The target is an isochorismatase-like domain-containing protein from Lachnospiraceae.

Target sequence: MKKILFLIIDMQNGFVNKYTEGLDRKILDFHDKIKDRVITAGTRYVNHEHTACYLFEGWKDCMAGSKEAEIIPTLVPIMERVFDKDKYSCWNEEMRRYIRDDNVEKVYFAGVNTGCCVLHSAFDFYDDLVDCTVIEDLCGSTSGIKEHEEGIAVLRSCITKERVVTAEEALKEINLDLWGSLPCEYNVRKQ

Starting nanobody, numbered sequentially along the chain: QVQLQESGGGLVQAGDSLRLSCAASGRTSNVFIMGWFRQAPGKEREFVAGILVDGSRTHYADFVKGRFTISRDNVKNTVYLQMNSLKPEDTAVYYCAAMELDSLASSGEFPQYWGQGTQVTVSS

Predicted complex (target, then binder):
């Protein structure tokens, strides 16, 4: 049973712009290095006429059923499951059940936006004692690099700097954690 | 490519301490994980402890937490296992192991490099 979740936040057509283009490729490249050792899932923001974004901001992209709301097609095949939400945080009852039922012990976050959906989700997981880490160079902000960097600074301060890592650091951690969990036939010394 | 040499094993009494060393040599630039496994007579080899070679993170098997500490000398490419409060159940051959970061366990040969082993015997 896989105990590590790679959770890709809101990588949807409506969140692709000059600041986030290419992020899907970086996520795919990272996933290729870990894919047989982790569970991979996605979240999807689904807008409607009663969301805060719609009512307070007048933001009408990613409406339910729209092309903008769809997960970027290159990422669909790597996601075992996609969790819909109409809030910043994905920490709802469905996600809590999923974490519990699959015995997920560690979560790595990627996706958009660093200072919004990623930040809110990481805070909720942390506060509920789910061991989580944000992979900063697999995150981005549609508002630009400054907004991304501000989100990272807040994350480092609030969930600890050890839980905000680069993709290379995450890969090292995942490989080390897997050493103790491989089936014994993989750990048997040859000769 | 990478050679691992253990030292520090021996015969001790229950409650004693030992410190194992593992020196890495050869083409070590791609080695990112080092650690210790052990194999008791008639049992399968089991994970004991691991460390990222930059020292930033360690991982321990449940049975050794609190008694054993893994550490690294950044200069010497040497990893240590400090074993305190030893029990007869810790009697085993202890193997140093290493892995290159870009070797995913998909090959089934994980870890990639092994030392010859050093015997630890704990008498009651």
């Amino acid at each position: 049973m896989k105990k590590i979740l790679f959770l890709i936040i809101d990588m949807q057509n409506g969140f692709v712009n000059k600041y986030t283009e290419g992020l899907d490729r970086k996520i795919l490249d990272f996933h290729d290095k870990i894919k047989d050792r982790v569970i991979t899932a996605g979240t999807r923001y689904v807008n409607h006429e009663h969301t805060a974004c719609y009512l307070f901001e007048g933001w009408k992209d990613c409406m339910a059923g729209s092309k903008e709301a769809e997960i970027i097609p290159t990422l669909v095949p790597i996601m075992e499951r996609v969790f819909d939400k109409d809030k910043y945080s994905c920490w709802n009852e469905e996600m809590r059940r999923y974490i519990r039922d699959d015995n997920v012990e560690k979560v790595y976050f990627a996706g958009v936006n660093t200072g919004c959906c990623v930040l809110h989700s990481a805070f909720d997981f942390y506060d509920d004692l789910v061991d989580c880490t944000v992979i900063e160079d697999l995150c981005g902000s549609t508002s630009g690099i400054k907004e991304h960097e501000e989100g990272i600074a807040v994350l480092r301060s609030c969930i600890t700097k050890e839980r905000v890592v680069t993709a290379e650091e995450a890969l090292k951690e995942i490989n080390l954690d897997l050493w103790g969990s491989l089936p014994c036939e993989y750990n048997v010394r040859k000769q | 490519q990478v050679q691992l040499q253990e030292s520090g094993g021996g015969l001790v009494q229950a409650g004693d301490s030992l410190r194992l060393s593992c020196a890495a040599s050869g083409r070590t630039s791609n080695v990112f994980i080092m650690g210790w496994f052990r194999q008791a007579p008639g049992k399968e080899r089991e994970f004991v402890a691991g460390i990222l070679v930059d020292g930033s993170r360690t991982h321990y098997a449940d049975f050794v937490k609190g008694r054993f500490t893994i550490s690294r000398d950044n200069v010497k490419n040497t990893v240590y296992l400090q074993m305190n409060s030893l029990k007869p159940e810790d009697t085993a051959v202890y193997y140093c192991a290493a892995m290159e970061l870009d070797s995913l366990a998909s090959s089934g040969e994980f870890p990639q490099y092994w030392g010859q082993g050093t015997q630890v015997t704990v008498s009651s």

Every structure and outcome here is a computed prediction of binding, not a measurement.

## Arg57→Glu

In the starting design, our first lead, CDR2 residue Arg57 forms salt bridges with the target's Glu173 and Asp177, touches Leu176 and sits near the like-charged Lys106. The glutamate mutant scores far below the lead and has no reliable pose. Its negative charge probably repels the acids that arginine paired with.

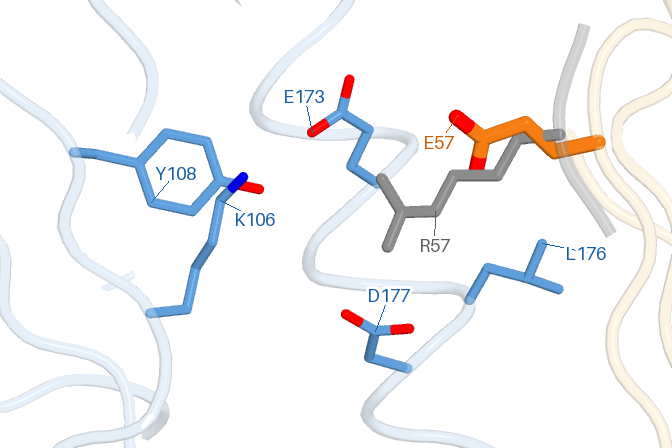
Arg57→Glu near target Lys106, Glu173 and Asp177, with the old side chain gray, the new one orange and target residues blue. Only one of the repeated predictions is pictured each time, with dashes for its possible hydrogen bonds; the discussion ignores those that don't recur across predictions.

## Ile33→Arg

Ile33 in CDR1 rests against the target's Asn175, Leu176 and Trp179. With arginine here, the design falls far below the current lead, and no convincing complex emerges. A long, charged side chain likely fits poorly against this largely hydrophobic patch.

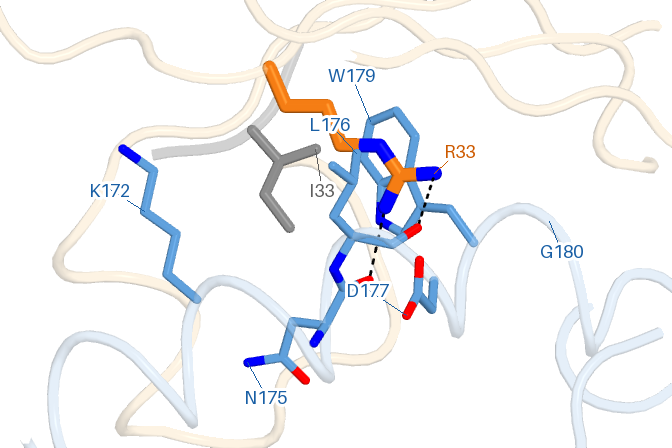
Ile33→Arg beside target Asn175, Leu176 and Trp179.

## Arg57→Tyr

This substitution replaces Arg57, and its salt bridges to the target's Glu173 and Asp177, with a neutral ring. The mutant scores above the current lead and takes its place. Tyr57 hydrogen-bonds to target Lys106 and Asp177 and packs against Glu173, Leu176 and Asp177. With both charges nearby, tyrosine may benefit from bonding to either while repelling neither.

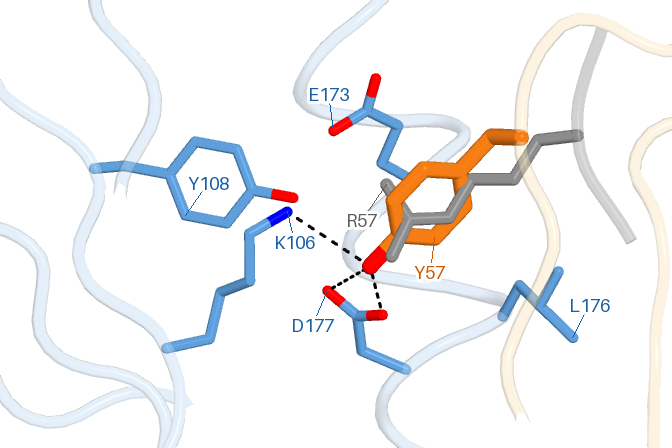
Arg57→Tyr among target Lys106, Glu173, Leu176 and Asp177.

## Gly35→Tyr

Gly35 in CDR1 only grazes the target's Trp179. Tyrosine scores far below the current lead, leaving the pose uncertain. The ring may crowd the space that Trp179 occupies.

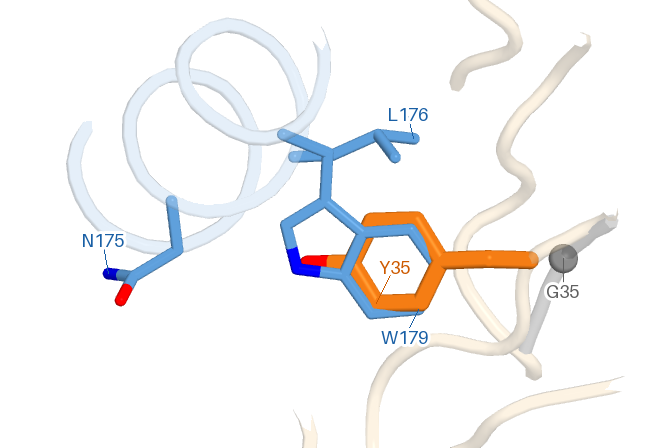
Gly35→Tyr laid onto the earlier pose, near target Leu176 and Trp179.

## Met34→Ala and His59→Met

Met34 in CDR1 hardly meets the target's Trp179, while His59 in CDR2 packs against Leu176 and Asp177 and hydrogen-bonds to the Asp177 backbone. The double mutant scores below the current lead. The pose shifts, with Ala34 still marginal and Met59 touching target Leu176 and Gly180. Losing histidine's hydrogen bond is a plausible cost, but alanine could also disturb the nanobody's core.

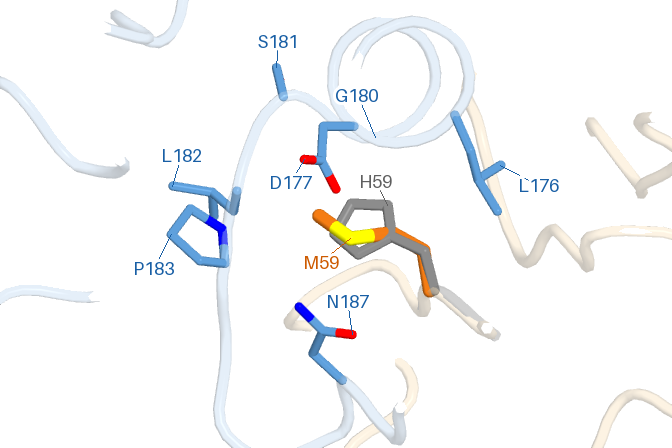
His59→Met near target Leu176, Asp177 and Gly180, with the old binder laid onto the new pose.

## Phe32→Asp and Ser103→Phe

Phe32 in CDR1 lies against the target's Lys172 and Asn175, and Ser103 in CDR3 has no lasting contact. Together the substitutions score above the current lead, and both carry forward.

The binder's Asp32 forms a salt bridge with target Lys172. Phe103 packs against Glu168, Leu171 and Lys172 and makes a backbone hydrogen bond to Lys33. Charge pairing, added packing or both could explain the gain.

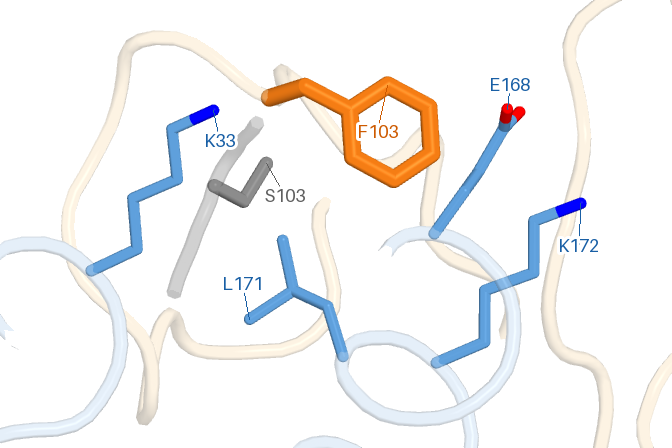
Ser103→Phe near target Lys33, Glu168, Leu171 and Lys172, with the old binder laid onto the new pose.

## Phe103→Thr

Threonine replaces the ring that lies against the target's Glu168, Leu171 and Lys172. The mutant scores level with the current lead, so Phe103 stays. Thr103 has no persistent contact, and the hydrogen bonds from binder positions 103 and 107 to target Lys33 disappear. These contacts seem dispensable, hinting that Asp32 mattered more in the preceding pair.

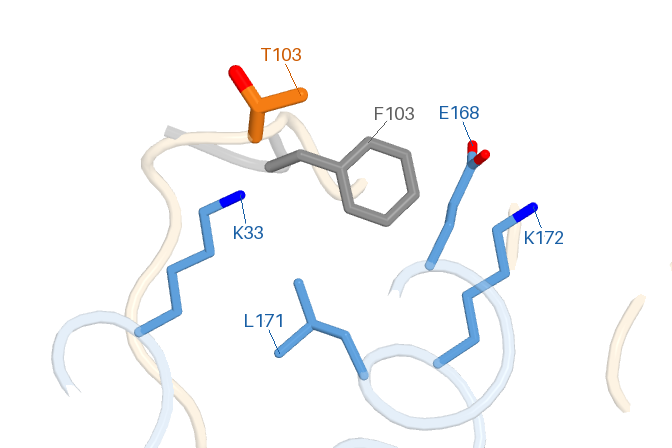
Phe103→Thr beside target Lys33, Glu168, Leu171 and Lys172.

## Leu52→Trp

Leu52 in CDR2 nestles against the target's Lys172 and Leu176. Tryptophan drops the design far below the current lead, with no dependable binding pose. The indole is probably too large for this spot against the target helix.

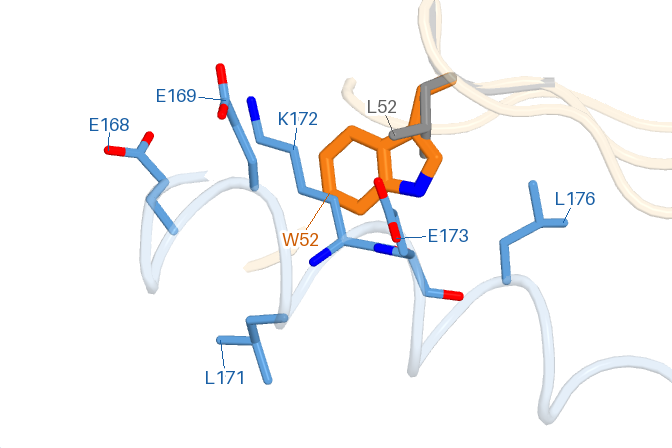
Leu52→Trp laid onto the earlier pose, near target Lys172 and Leu176.

## Leu104→Asp

Leu104 in CDR3 makes no consistent contact with the target. Aspartate scores about the same as the current lead and is not kept. It finds no steady partner either, which likely explains why such different chemistry matters so little.

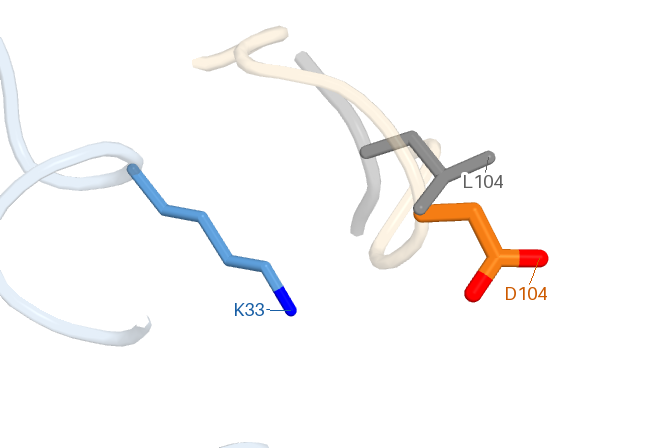
Leu104→Asp near target Lys33.

## Pro111→Thr

Pro111 in CDR3 leans on the target's Trp179. Scoring above the current lead, the threonine mutant becomes the new one.

Thr111 itself only brushes target Lys190, but the pose shifts. The binder's Gln112 now hydrogen-bonds to Trp179, Ile33 reaches Lys172 and Met99 packs against Asn175, while some contacts elsewhere are lost. Removing proline's backbone constraint may let the loop settle more favorably.

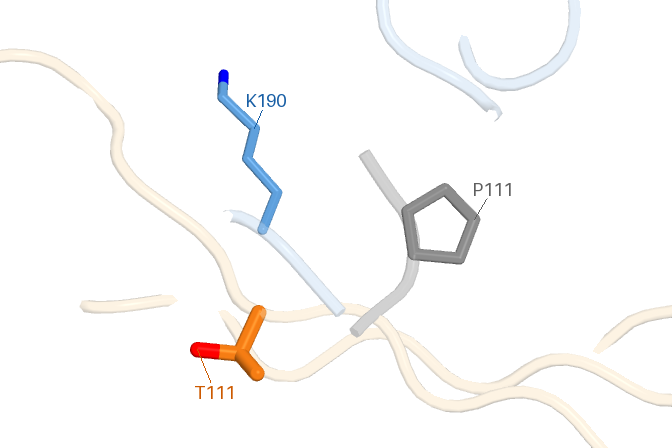
Pro111→Thr near target Lys190, with the old binder laid onto the new pose.

## Ile33→Ala

Ile33 now contacts the target's Lys172, Asn175, Leu176 and Trp179. Trimming it to alanine puts the mutant below the current lead. Ala33 scarcely reaches Leu176 and Trp179, and the binder's Phe47 loses Leu176 too. Taken with the arginine result, this suggests the site needs nonpolar bulk.

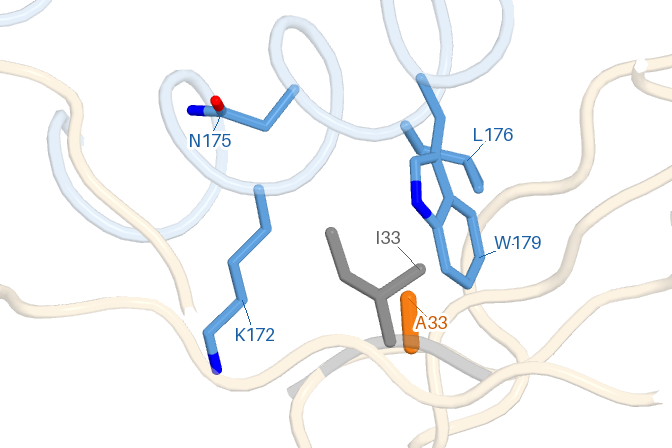
Ile33→Ala facing target Lys172, Asn175, Leu176 and Trp179.

## Ser107→Thr

Ser107 in CDR3 skims the target's Asp32 and Lys33. Threonine scores on a par with the current lead, which stands. The contact remains just as faint, so the extra methyl group apparently has little to pack against.

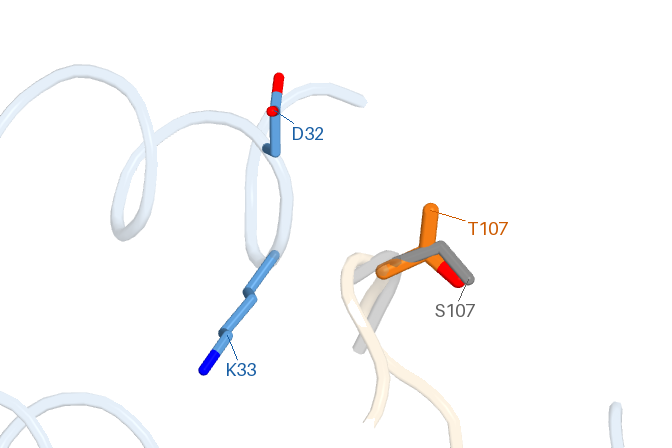
Ser107→Thr near target Asp32 and Lys33.

## Ser107→Asn and Thr111→Asp

Both CDR3 residues touch the target only lightly, Ser107 at Asp32 and Lys33, and Thr111 at Lys190. The pair scores neither clearly above nor below the current lead, and neither substitution is kept.

Asn107 makes a backbone hydrogen bond to target Asn187, and the binder's Asp111 and Asp102 form salt bridges with Arg189. Meanwhile, Phe103 loses its bond to target Lys33 and Phe110 leaves Leu182. The gains and losses may simply cancel.

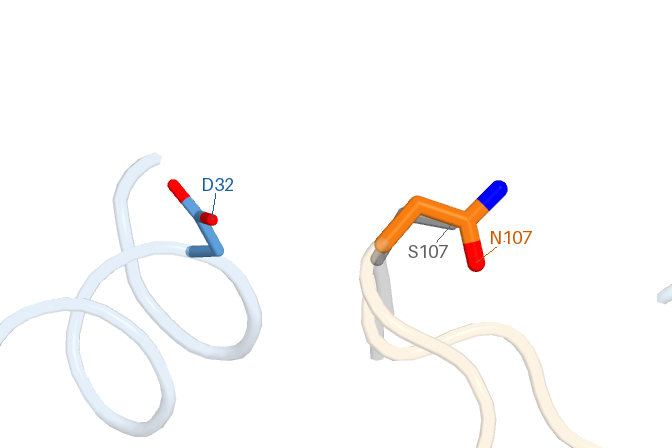
Ser107→Asn near target Asp32.

## Phe110→Val

Phe110 in CDR3 sits against the target's Leu182. The valine mutant scores above the current lead and replaces it.

Val110 packs against target Tyr186 and makes a backbone hydrogen bond to Asn187. The binder's Thr111 also bonds to Asn187, while framework residues Gln3 and Phe37 reach Gln191 and Cys184, respectively. The smaller side chain may let the target's C-terminal loop lie closer along the nanobody.

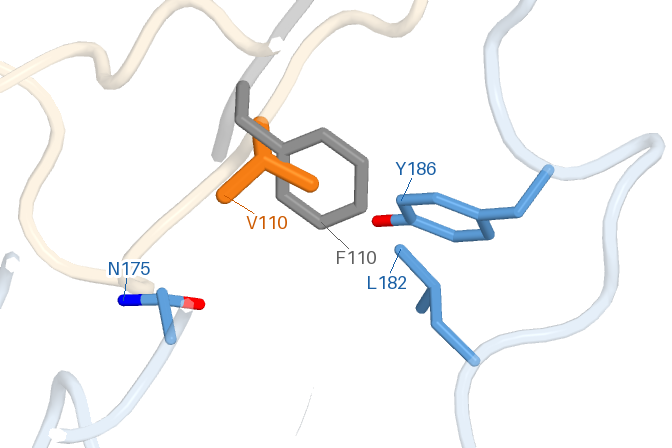
Phe110→Val near target Leu182 and Tyr186.

## Ser107→Asn

Ser107 still makes only glancing contact with the target's Asp32 and Lys33. Asparagine alone scores about even with the current lead, so serine remains. Asn107 engages those residues no more closely, suggesting that this position contributes little.

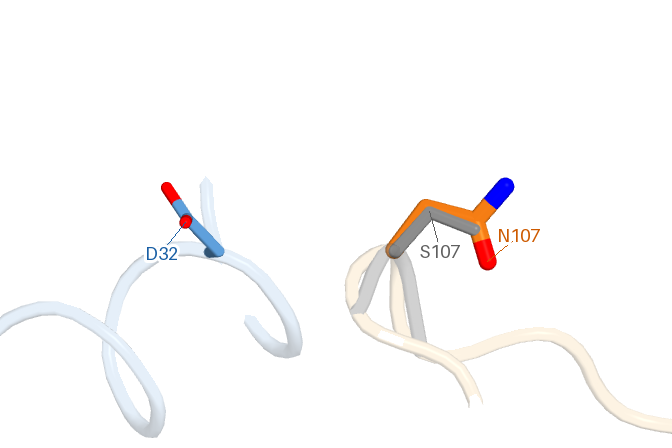
Ser107→Asn shown with target Asp32.

## The final design

The best design carries Phe32→Asp, Arg57→Tyr, Ser103→Phe, Phe110→Val and Pro111→Thr. It scores far above the starting nanobody, and its interface is confidently predicted.

Final sequence: QVQLQESGGGLVQAGDSLRLSCAASGRTSNVDIMGWFRQAPGKEREFVAGILVDGSYTHYADFVKGRFTISRDNVKNTVYLQMNSLKPEDTAVYYCAAMELDFLASSGEVTQYWGQGTQVTVSS

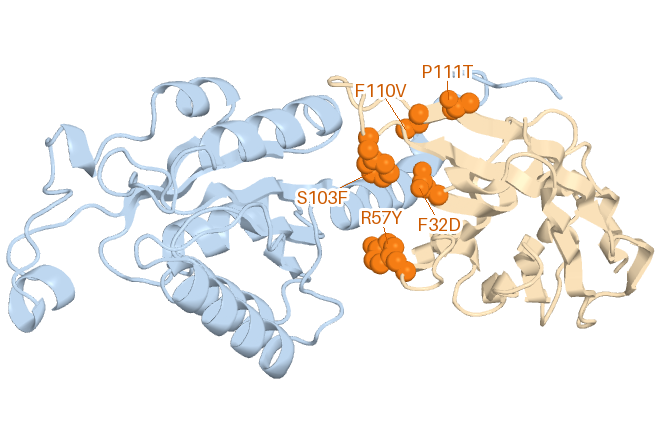
The final complex, with the target pale blue, the binder pale orange and side chains that differ from the start as orange spheres.

## What this target wants

The predictions favor a snug, mostly nonpolar surface against the target helix around Leu176 and Trp179. Binder residues Ile33, Phe37, Phe47, Leu52, Ala97 and Met99 supply it. Medium-sized hydrophobic side chains suit positions 33 and 52, and glycine appears to leave needed room at 35.

Around that core, the models favor tyrosine at 57 to bridge target Lys106 and Asp177. They also support, less directly, histidine at 59 to bond with Asp177 and aspartate at 32 to pair with Lys172. In CDR3, a compact valine at 110 and threonine in place of proline at 111 go with closer contact to the target's C-terminal loop, which Gln112 engages through hydrogen bonds. Positions 103, 104 and 107 seem indifferent to the substitutions tried on their own.

The predictions argue against an acid at 57, a long charged or very small side chain at 33, and large aromatic rings at 35 or 52.